Nanobody edits against a ShlB/FhaC/HecB family protein

The target, a ShlB/FhaC/HecB family hemolysin secretion/activation protein from Enterobacterales, possibly a single domain of it: MPRSKFRRFSASASWFYPMTSTVYWLTAAWGQTTPDRLYASEQLSVGGQYSVRGLKEQYLSGNRGGYWRNELTWQWMTVPGVGAFSATGALDTGHVMRQKGITDGGTLTGASVGLELTGRRLSQALTLGMPLSYPDRLSPDKHVVYWQATVSL

The starting binder, a nanobody of 125 residues: QVQLVESGGGSVQAGGSLRLSCAASGKTSEIKQYGWFRQAPGKEREGVAALLPQFGVPYYADSVKGRFTVSLDNAKNTVYLQMNSLKPEDTALYYCAAANYLNVEVLDADYYLYWGQGTQVTVSA

A model of the two together, with the target as the first chain:
Amino acid sequence: MPRSKFRRFSASASWFYPMTSTVYWLTAAWGQTTPDRLYASEQLSVGGQYSVRGLKEQYLSGNRGGYWRNELTWQWMTVPGVGAFSATGALDTGHVMRQKGITDGGTLTGASVGLELTGRRLSQALTLGMPLSYPDRLSPDKHVVYWQATVSL
Amino acid sequence: QVQLVESGGGSVQAGGSLRLSCAASGKTSEIKQYGWFRQAPGKEREGVAALLPQFGVPYYADSVKGRFTVSLDNAKNTVYLQMNSLKPEDTALYYCAAANYLNVEVLDADYYLYWGQGTQVTVSA
């Protein structure tokens, strides 16, 4: 039975690297480990838009693991005072350590491409993703589409 | 939805130091970059320093590199600009700015969405 009080250690690192006047690389990694058994709500999850893009769901969960996200963004049109239009390619990978009685674990790798409008009052993003690698026991969707919109007034 | 209020400006002699503060309020969790800009009389506004909160990585204009330091206190949602070894050329109205998206040109004022009212810095010879 997981304990209601637990010790959990996590770390993250990220880097923003402007390559040209219109292209940047953004890379980030996050990881978690623990000596304790966690409730499902406190376990790390891998898969999905916020960990490994190209995977529709959080297919892997467990106590130990992490993910590494990479984005290459091209800001192909910018309207001063209004915002930017950009295209982003992503390549992400994540891992959950196998733990007998808890999770079989595994590695997910996915990719995506997307178009973004980011402005002062309106932001939109449309992303098409696909899984590149996953454990044989999983049957992820071959494609995923994300659409997000934010209005700030 | 984000308000920025600068403080800490004033007059100093050349070689002196000042620390500017920029208190952010509102939807501060959406802020992806902060910038410090300045505008001297008769000149165009120029970027001085920028900070990307997610990465903790500062950027500086060549004219201030090594003399100015930008930092962020996440608990107070306050961005600081520590200005050391001030020169008369640093005399300007200093602005704090923010944006809810990243931009490669982090010191380009056109890509900042939210602006403070400015605080005057005067450096006498």

The target site comprised strand residues Ser14 to Phe16, Pro18, Val23, Tyr24, Leu26, Gln75, Thr78, Val79, Val82 to Ala84, Thr118 and Gly119, with loop residues Thr20 to Thr22, Pro80, Gly81, Arg120, Arg121, Ser152 and Leu153. Numbering is sequential along each chain, rather than by an antibody scheme.

All structures and binding effects described here were computed, and none was measured. Each design was made by editing the best one so far, called the reference, and was ranked against it. The first reference was the starting nanobody, which could not be placed reliably on the target.

1. The edit Y101D, in the binder's CDR3, ranked lower. It exchanged a large aromatic side chain for a short, negatively charged one. Neither version had a dependable position on the target, so no contacts could explain the difference. The starting sequence remained the reference.

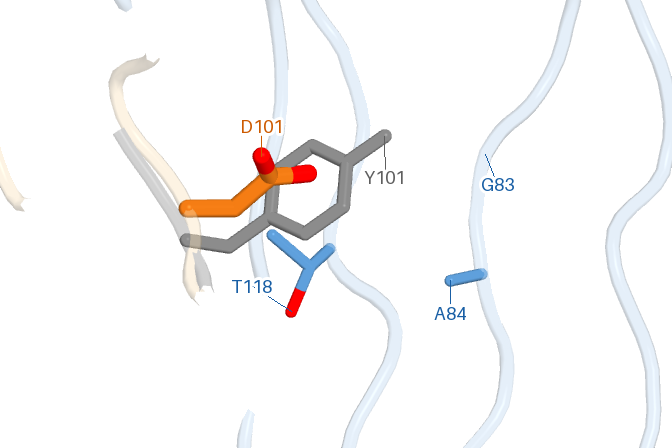
Y101D is shown near target Gly83, Ala84 and Thr118, with the old side chain gray, the new one orange and target residues blue. The close-ups each come from a single predicted structure, whose polar contacts are dashed; the text goes by what most predictions agree on, which may be fewer bonds.

2. With V104A, also in CDR3, the design ranked far higher and became the reference. A well-defined complex now emerged, in which Ala104 lay against the target's loop residues Ser21 and Thr22 and hydrogen-bonded through its backbone to target Gln75. Valine branches close to the main chain, so trimming it to a methyl group may have let CDR3 approach closely enough to make that bond.

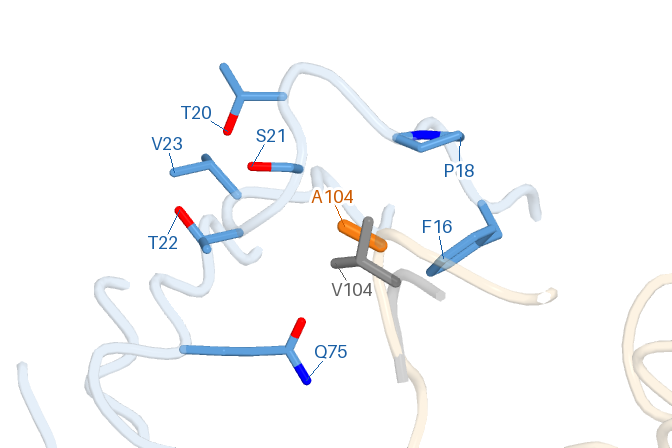
V104A is shown with target residues including Ser21, Thr22, Val23 and Gln75.

3. Y111F left the ranking about the same and was not kept. This CDR3 position rested against target Thr78 with either ring, suggesting that the tyrosine hydroxyl contributed little. Elsewhere, a hydrogen bond from binder Glu30 to target Ser152 disappeared at no evident cost.

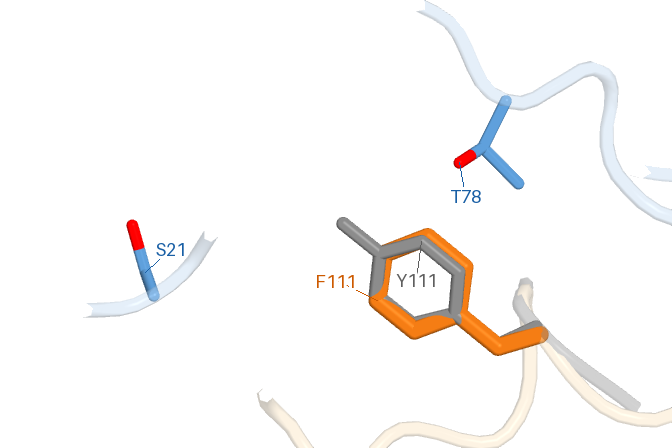
Y111F is shown with target Ser21 and Thr78.

4. The CDR3 edits N100S, Y101Q and L113Y together ranked far lower. In the reference, Asn100 had hydrogen-bonded to the backbone of target Gly119, and Tyr101 had covered target Gly83, Ala84 and Thr118. Leu113 had nestled against target Gly81, Val82, Gly119 and Arg120, with a backbone hydrogen bond to Arg120. The edited binder could no longer be placed reliably. Neighbouring footholds had changed at once, so the loss could not be assigned to any one edit.

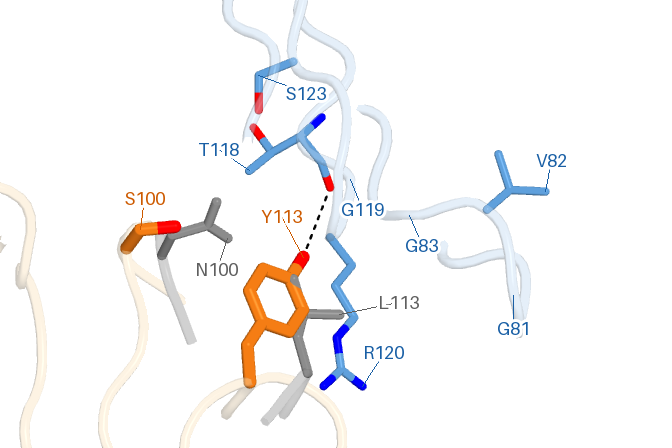
L113Y and N100S are shown with target residues including Gly81, Val82, Gly119 and Arg120.

5. L113D alone also ranked far lower. The contacts of Leu113 with target Gly81, Val82, Gly119 and Arg120 gave way to an uncertain binding position. Aspartate might seem a good partner for a nearby arginine, but leucine's hydrogen bond had come from its backbone. Its side chain probably supplied nonpolar cover for the valine and glycines, which a short, charged group would do poorly.

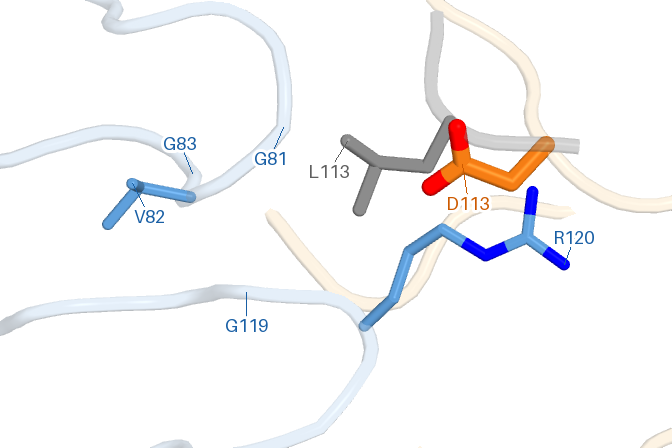
L113D is shown with target Gly81, Val82, Gly83, Gly119 and Arg120.

6. A design combining F55P in CDR2 with N103T and E105R in CDR3 ranked far lower. Phe55 had spread over target Ser14, Trp15, Phe16 and Leu26, Asn103 had hydrogen-bonded to target Gln75, and Glu105 had leaned on target Ser21. No convincing complex remained. Replacing an aromatic ring with a backbone-constraining proline, shortening a polar side chain and reversing a charge were all plausible causes.

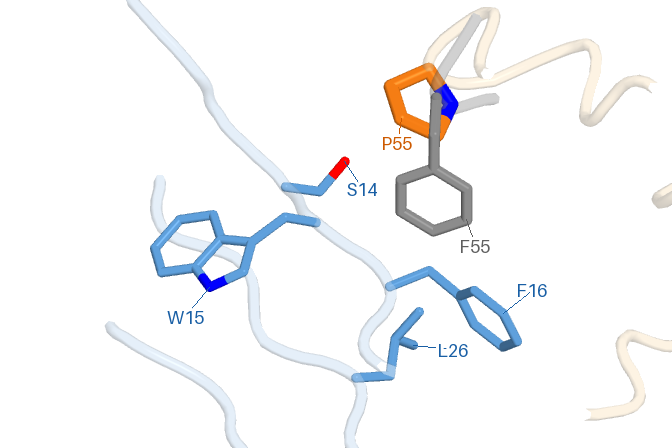
F55P is shown with target Ser14, Trp15, Phe16 and Leu26, with the variant laid onto the earlier design's pose.

7. The single CDR3 edit L102R ranked far lower. Leu102 had sat against the target's Phe16 and Tyr24 rings while its backbone hydrogen-bonded to target Gln75. With arginine, the binder's placement became uncertain. This aromatic patch probably suited a compact hydrocarbon better than a long side chain whose charged tip needs water or a polar partner.

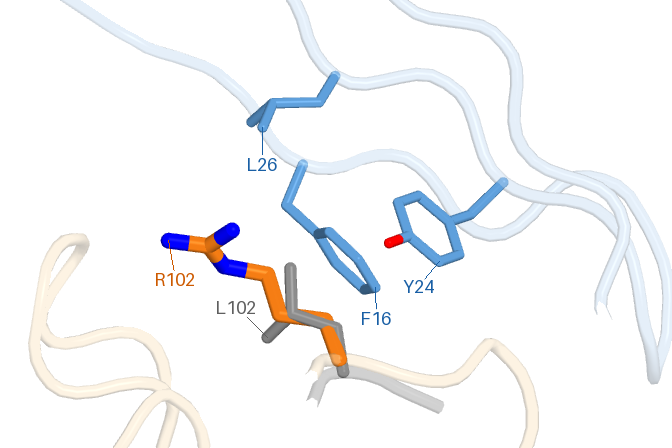
L102R is shown with target Phe16, Tyr24 and Leu26.

8. V57M in CDR2, with N103H and E105D in CDR3, ranked higher, and all three edits entered the reference. Val57 had made no lasting contact, whereas the longer Met57 reached target Phe16. His103 preserved the hydrogen bond to target Gln75 and also lay against that residue. Asp105 stayed beside target Ser21, as glutamate had, and binder Ala104 gained contact with target Val23. The closer fit may have explained the gain, though no edit could be credited separately.

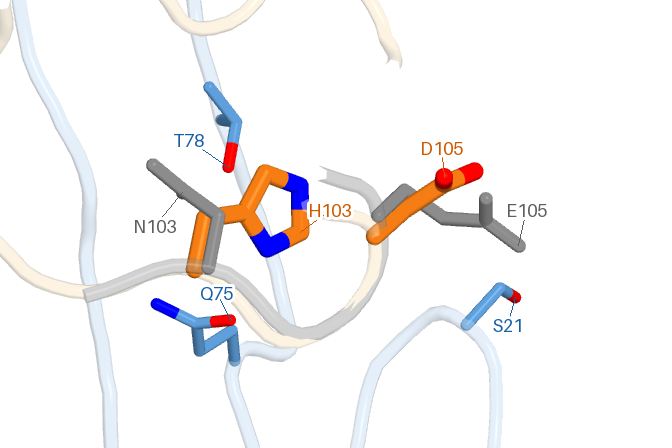
N103H and E105D are shown with target Ser21, Gln75 and Thr78.

9. Together, E30H in CDR1, Y59R in CDR2 and L102V in CDR3 ranked far lower. Glu30 had hydrogen-bonded to target Ser152, while Tyr59 had touched target Pro18 and bonded to the backbone of target Phe16. Leu102 had held its place against Phe16, Tyr24 and Gln75. The new design had no dependable binding position. Valine may have been too short for the aromatic patch, but the other edits left that open.

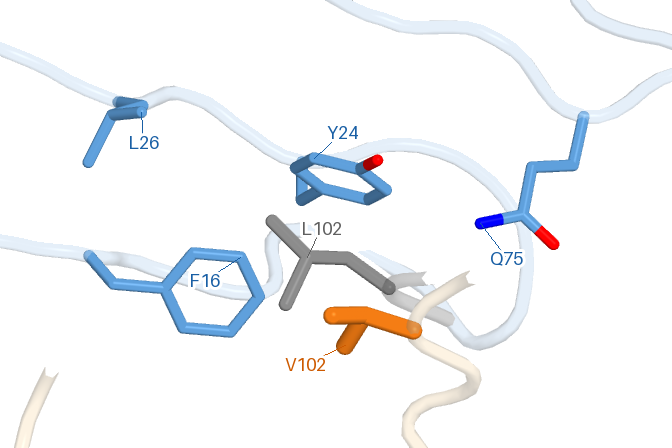
L102V is shown with target Phe16, Tyr24, Leu26 and Gln75.

10. F55G ranked lower. In place of the broad contact of Phe55 with target Ser14, Trp15, Phe16 and Leu26, glycine only grazed Ser14 and Phe16. Binder Gln54 gained a backbone hydrogen bond to Ser14, but CDR3 lost the bonds from Asn100 to target Gly119 and from His103 to target Gln75, along with the contact of Tyr101 with target Ala84. The CDR2 ring therefore seemed both to cover a hydrophobic patch and to steady the rest of the interface.

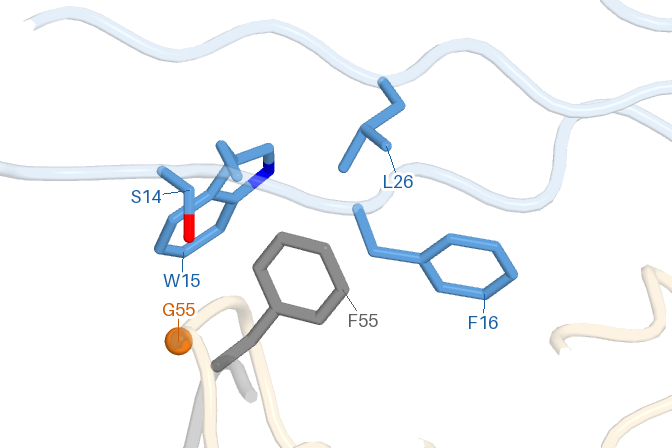
F55G is shown with target Ser14, Trp15, Phe16 and Leu26.

11. The design carrying Y111V ranked far higher and became the reference. Valine only brushed target Thr78, where tyrosine had rested firmly, and the gains appeared elsewhere in CDR3. His103 formed a hydrogen bond to Thr78, and Asp110 made a backbone-to-backbone bond with target Gly81, although Ala104 lost contact with target Ser21. Since phenylalanine had behaved like tyrosine, the bulk of the ring may have kept the loop from settling against the target.

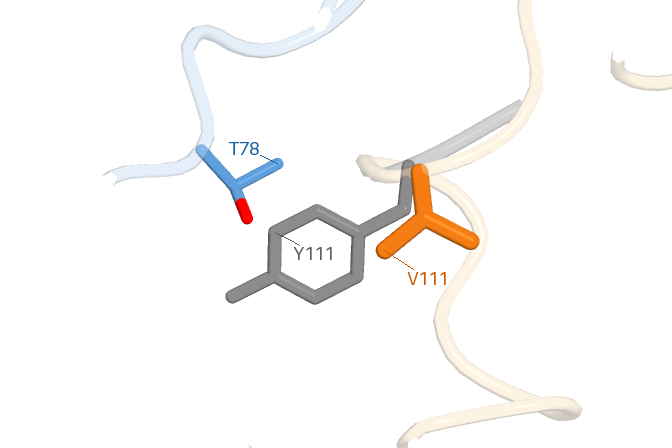
Y111V is shown with target Thr78.

12. D105N made no appreciable difference to the ranking, and Asp105 was retained. Both side chains lay against target Ser21. Asparagine has nearly the shape of aspartate without its charge, so this CDR3 contact apparently did not depend on a negative group.

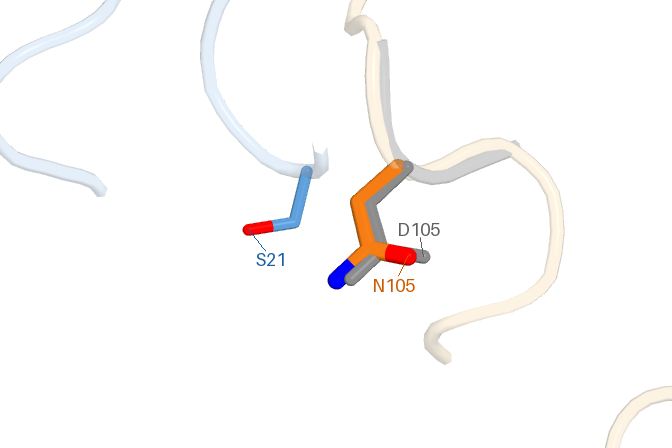
D105N is shown with target Ser21.

13. Y59L ranked about level with the reference and was not adopted. Tyr59 in CDR2 had rested on target Pro18, which leucine scarcely reached. Meanwhile binder Met57, whose partner in the current reference was target Trp15, regained contact with Phe16. Either this compensated, or the proline contact mattered little.

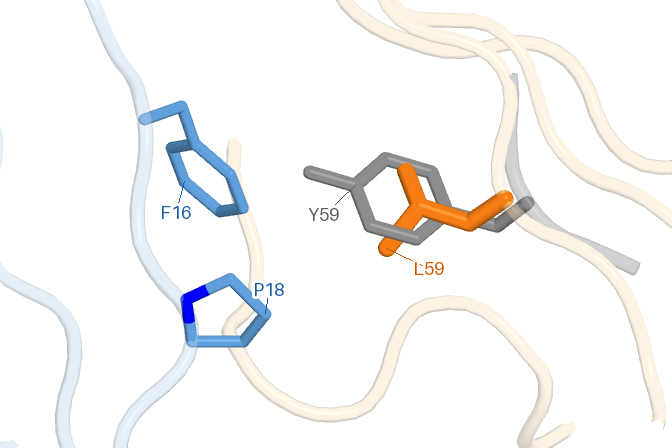
Y59L is shown with target Phe16 and Pro18.

14. With Y59I, the ranking again held steady and the reference stayed in place. Isoleucine lost the contact with target Pro18 and found no consistent replacement, while binder Met57 again touched target Phe16. These aliphatic substitutions suggested that position 59 did not need an aromatic ring.

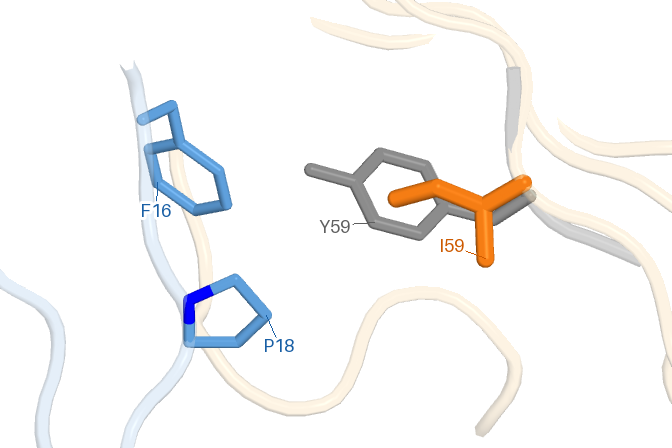
Y59I is shown with target Phe16 and Pro18.

15. The CDR3 combination N100S, V106G and V111N ranked far lower. Ser100 only skimmed target Thr118 and Gly119, without asparagine's hydrogen bond to the Gly119 backbone, and Gly106 lost valine's faint contact with target Phe16. Asn111 bonded to target Thr78, but the bonds from binder His103 to Thr78 and from binder Asp110 to Gly81 vanished. Added contacts from binder Met57 and Tyr59 to Phe16, and from Ala104 to Ser21, did not compensate. A disturbed CDR3 hydrogen-bond network was a likely cause, though the edits could not be separated.

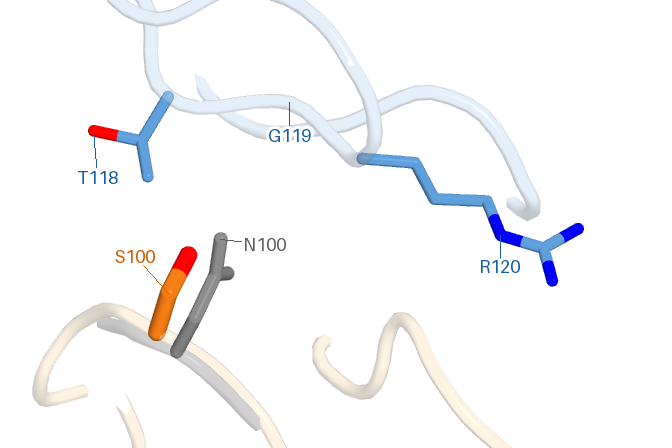
N100S is shown with target Thr118, Gly119 and Arg120.

16. D110Y ranked much like the reference and was not carried forward. Asp110 in CDR3 had touched target Pro80 and bonded backbone to backbone with Gly81. Tyrosine gave up that bond but lay against both Pro80 and Thr78. The broader ring contact may have offset the loss.

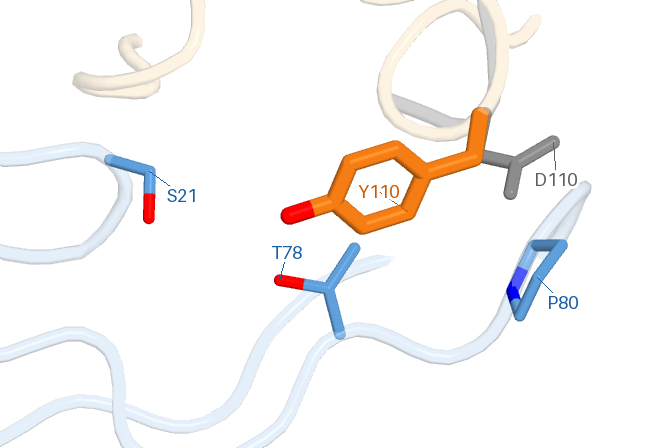
D110Y is shown with target Ser21, Thr78 and Pro80.

17. L52Q in CDR2, with L102R and D105I in CDR3, ranked far lower. The edited positions kept their partners: Gln52 touched target Phe16, Ile105 touched Ser21, and Arg102 retained leucine's contacts with Phe16, Tyr24 and Gln75 while also reaching Leu26. However, binder His103 lost its bond to Gln75, and Ala104 left Val23 and Tyr24, while gaining Ser21. Binder Tyr59 also gained contact with Phe16. L102R was a plausible contributor, given its earlier result alone, and the design showed that keeping contacts need not mean suiting their chemistry.

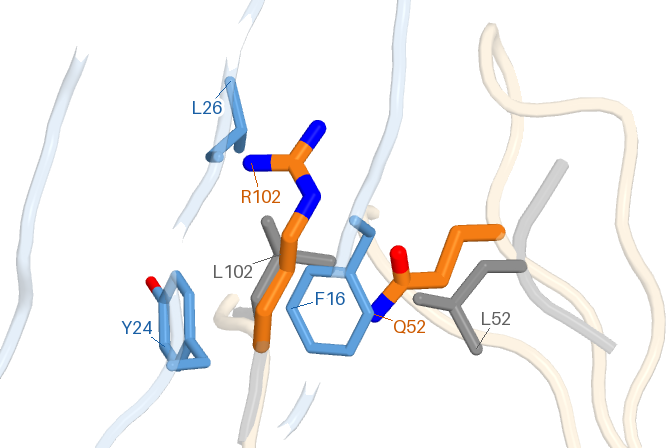
L102R and L52Q are shown with target Phe16, Tyr24 and Leu26.

18. Y101L ranked far lower. Leucine still met target Ala84 and Thr118 but missed Gly83, which tyrosine had covered. The hydrogen bonds from binder His103 to target Gln75 and from binder Asp110 to target Gly81 were also lost, although Ala104 regained Ser21. A flat ring probably fitted over these small residues and supported CDR3 in a way that leucine could not, a reading consistent with the earlier fall for Y101D.

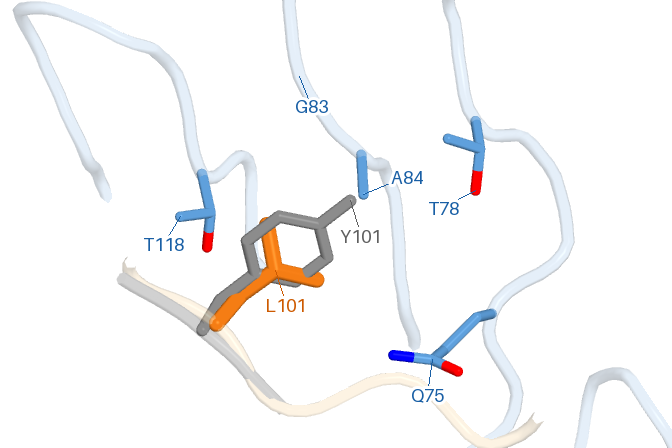
Y101L is shown with target Gln75, Thr78, Gly83, Ala84 and Thr118.

The best design overall was design 11, which carried V57M, N103H, V104A, E105D and Y111V. It ranked far higher than the start and had a confidently predicted interface.

Its sequence was: QVQLVESGGGSVQAGGSLRLSCAASGKTSEIKQYGWFRQAPGKEREGVAALLPQFGMPYYADSVKGRFTVSLDNAKNTVYLQMNSLKPEDTALYYCAAANYLHADVLDADVYLYWGQGTQVTVSA

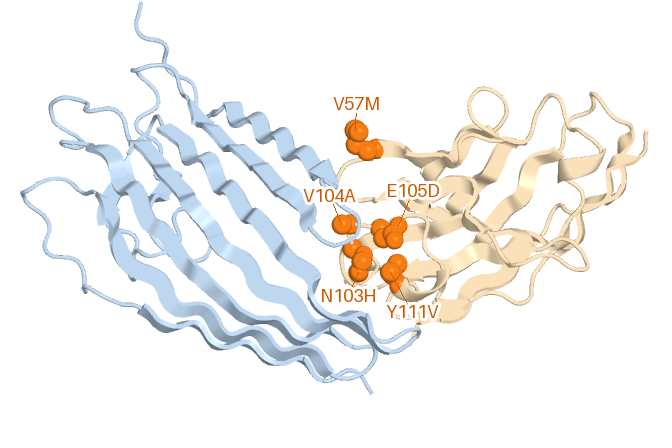
The whole final complex is shown with the target pale blue, the binder pale orange and the side chains that differ from the start as orange spheres.

The predictions favored a binder that covered the target's hydrophobic patches and brought CDR3 close enough for backbone hydrogen bonding. Around target Trp15, Phe16, Tyr24 and Leu26, they favored aromatic Phe55 and nonpolar Leu102, accompanied by Leu52 and Met57. Around target Gly81 to Ala84 and Thr118 to Arg120, they favored a flat ring at binder position 101 and a nonpolar leucine at 113. Polar Asn100 and His103 supplied hydrogen bonds to target Gly119, Gln75 and Thr78, although neither position was edited alone.

The largest predicted gains came from smaller side chains: alanine at binder position 104, against target Thr22 to Tyr24, and valine at 111, beside target Thr78. Positions 59, 105 and 110 tolerated the single edits tried. The predictions argued against charged residues at 101, 102 and 113, against removing the rings at 55 and 101, and against extra bulk at 104 or an aromatic ring at 111.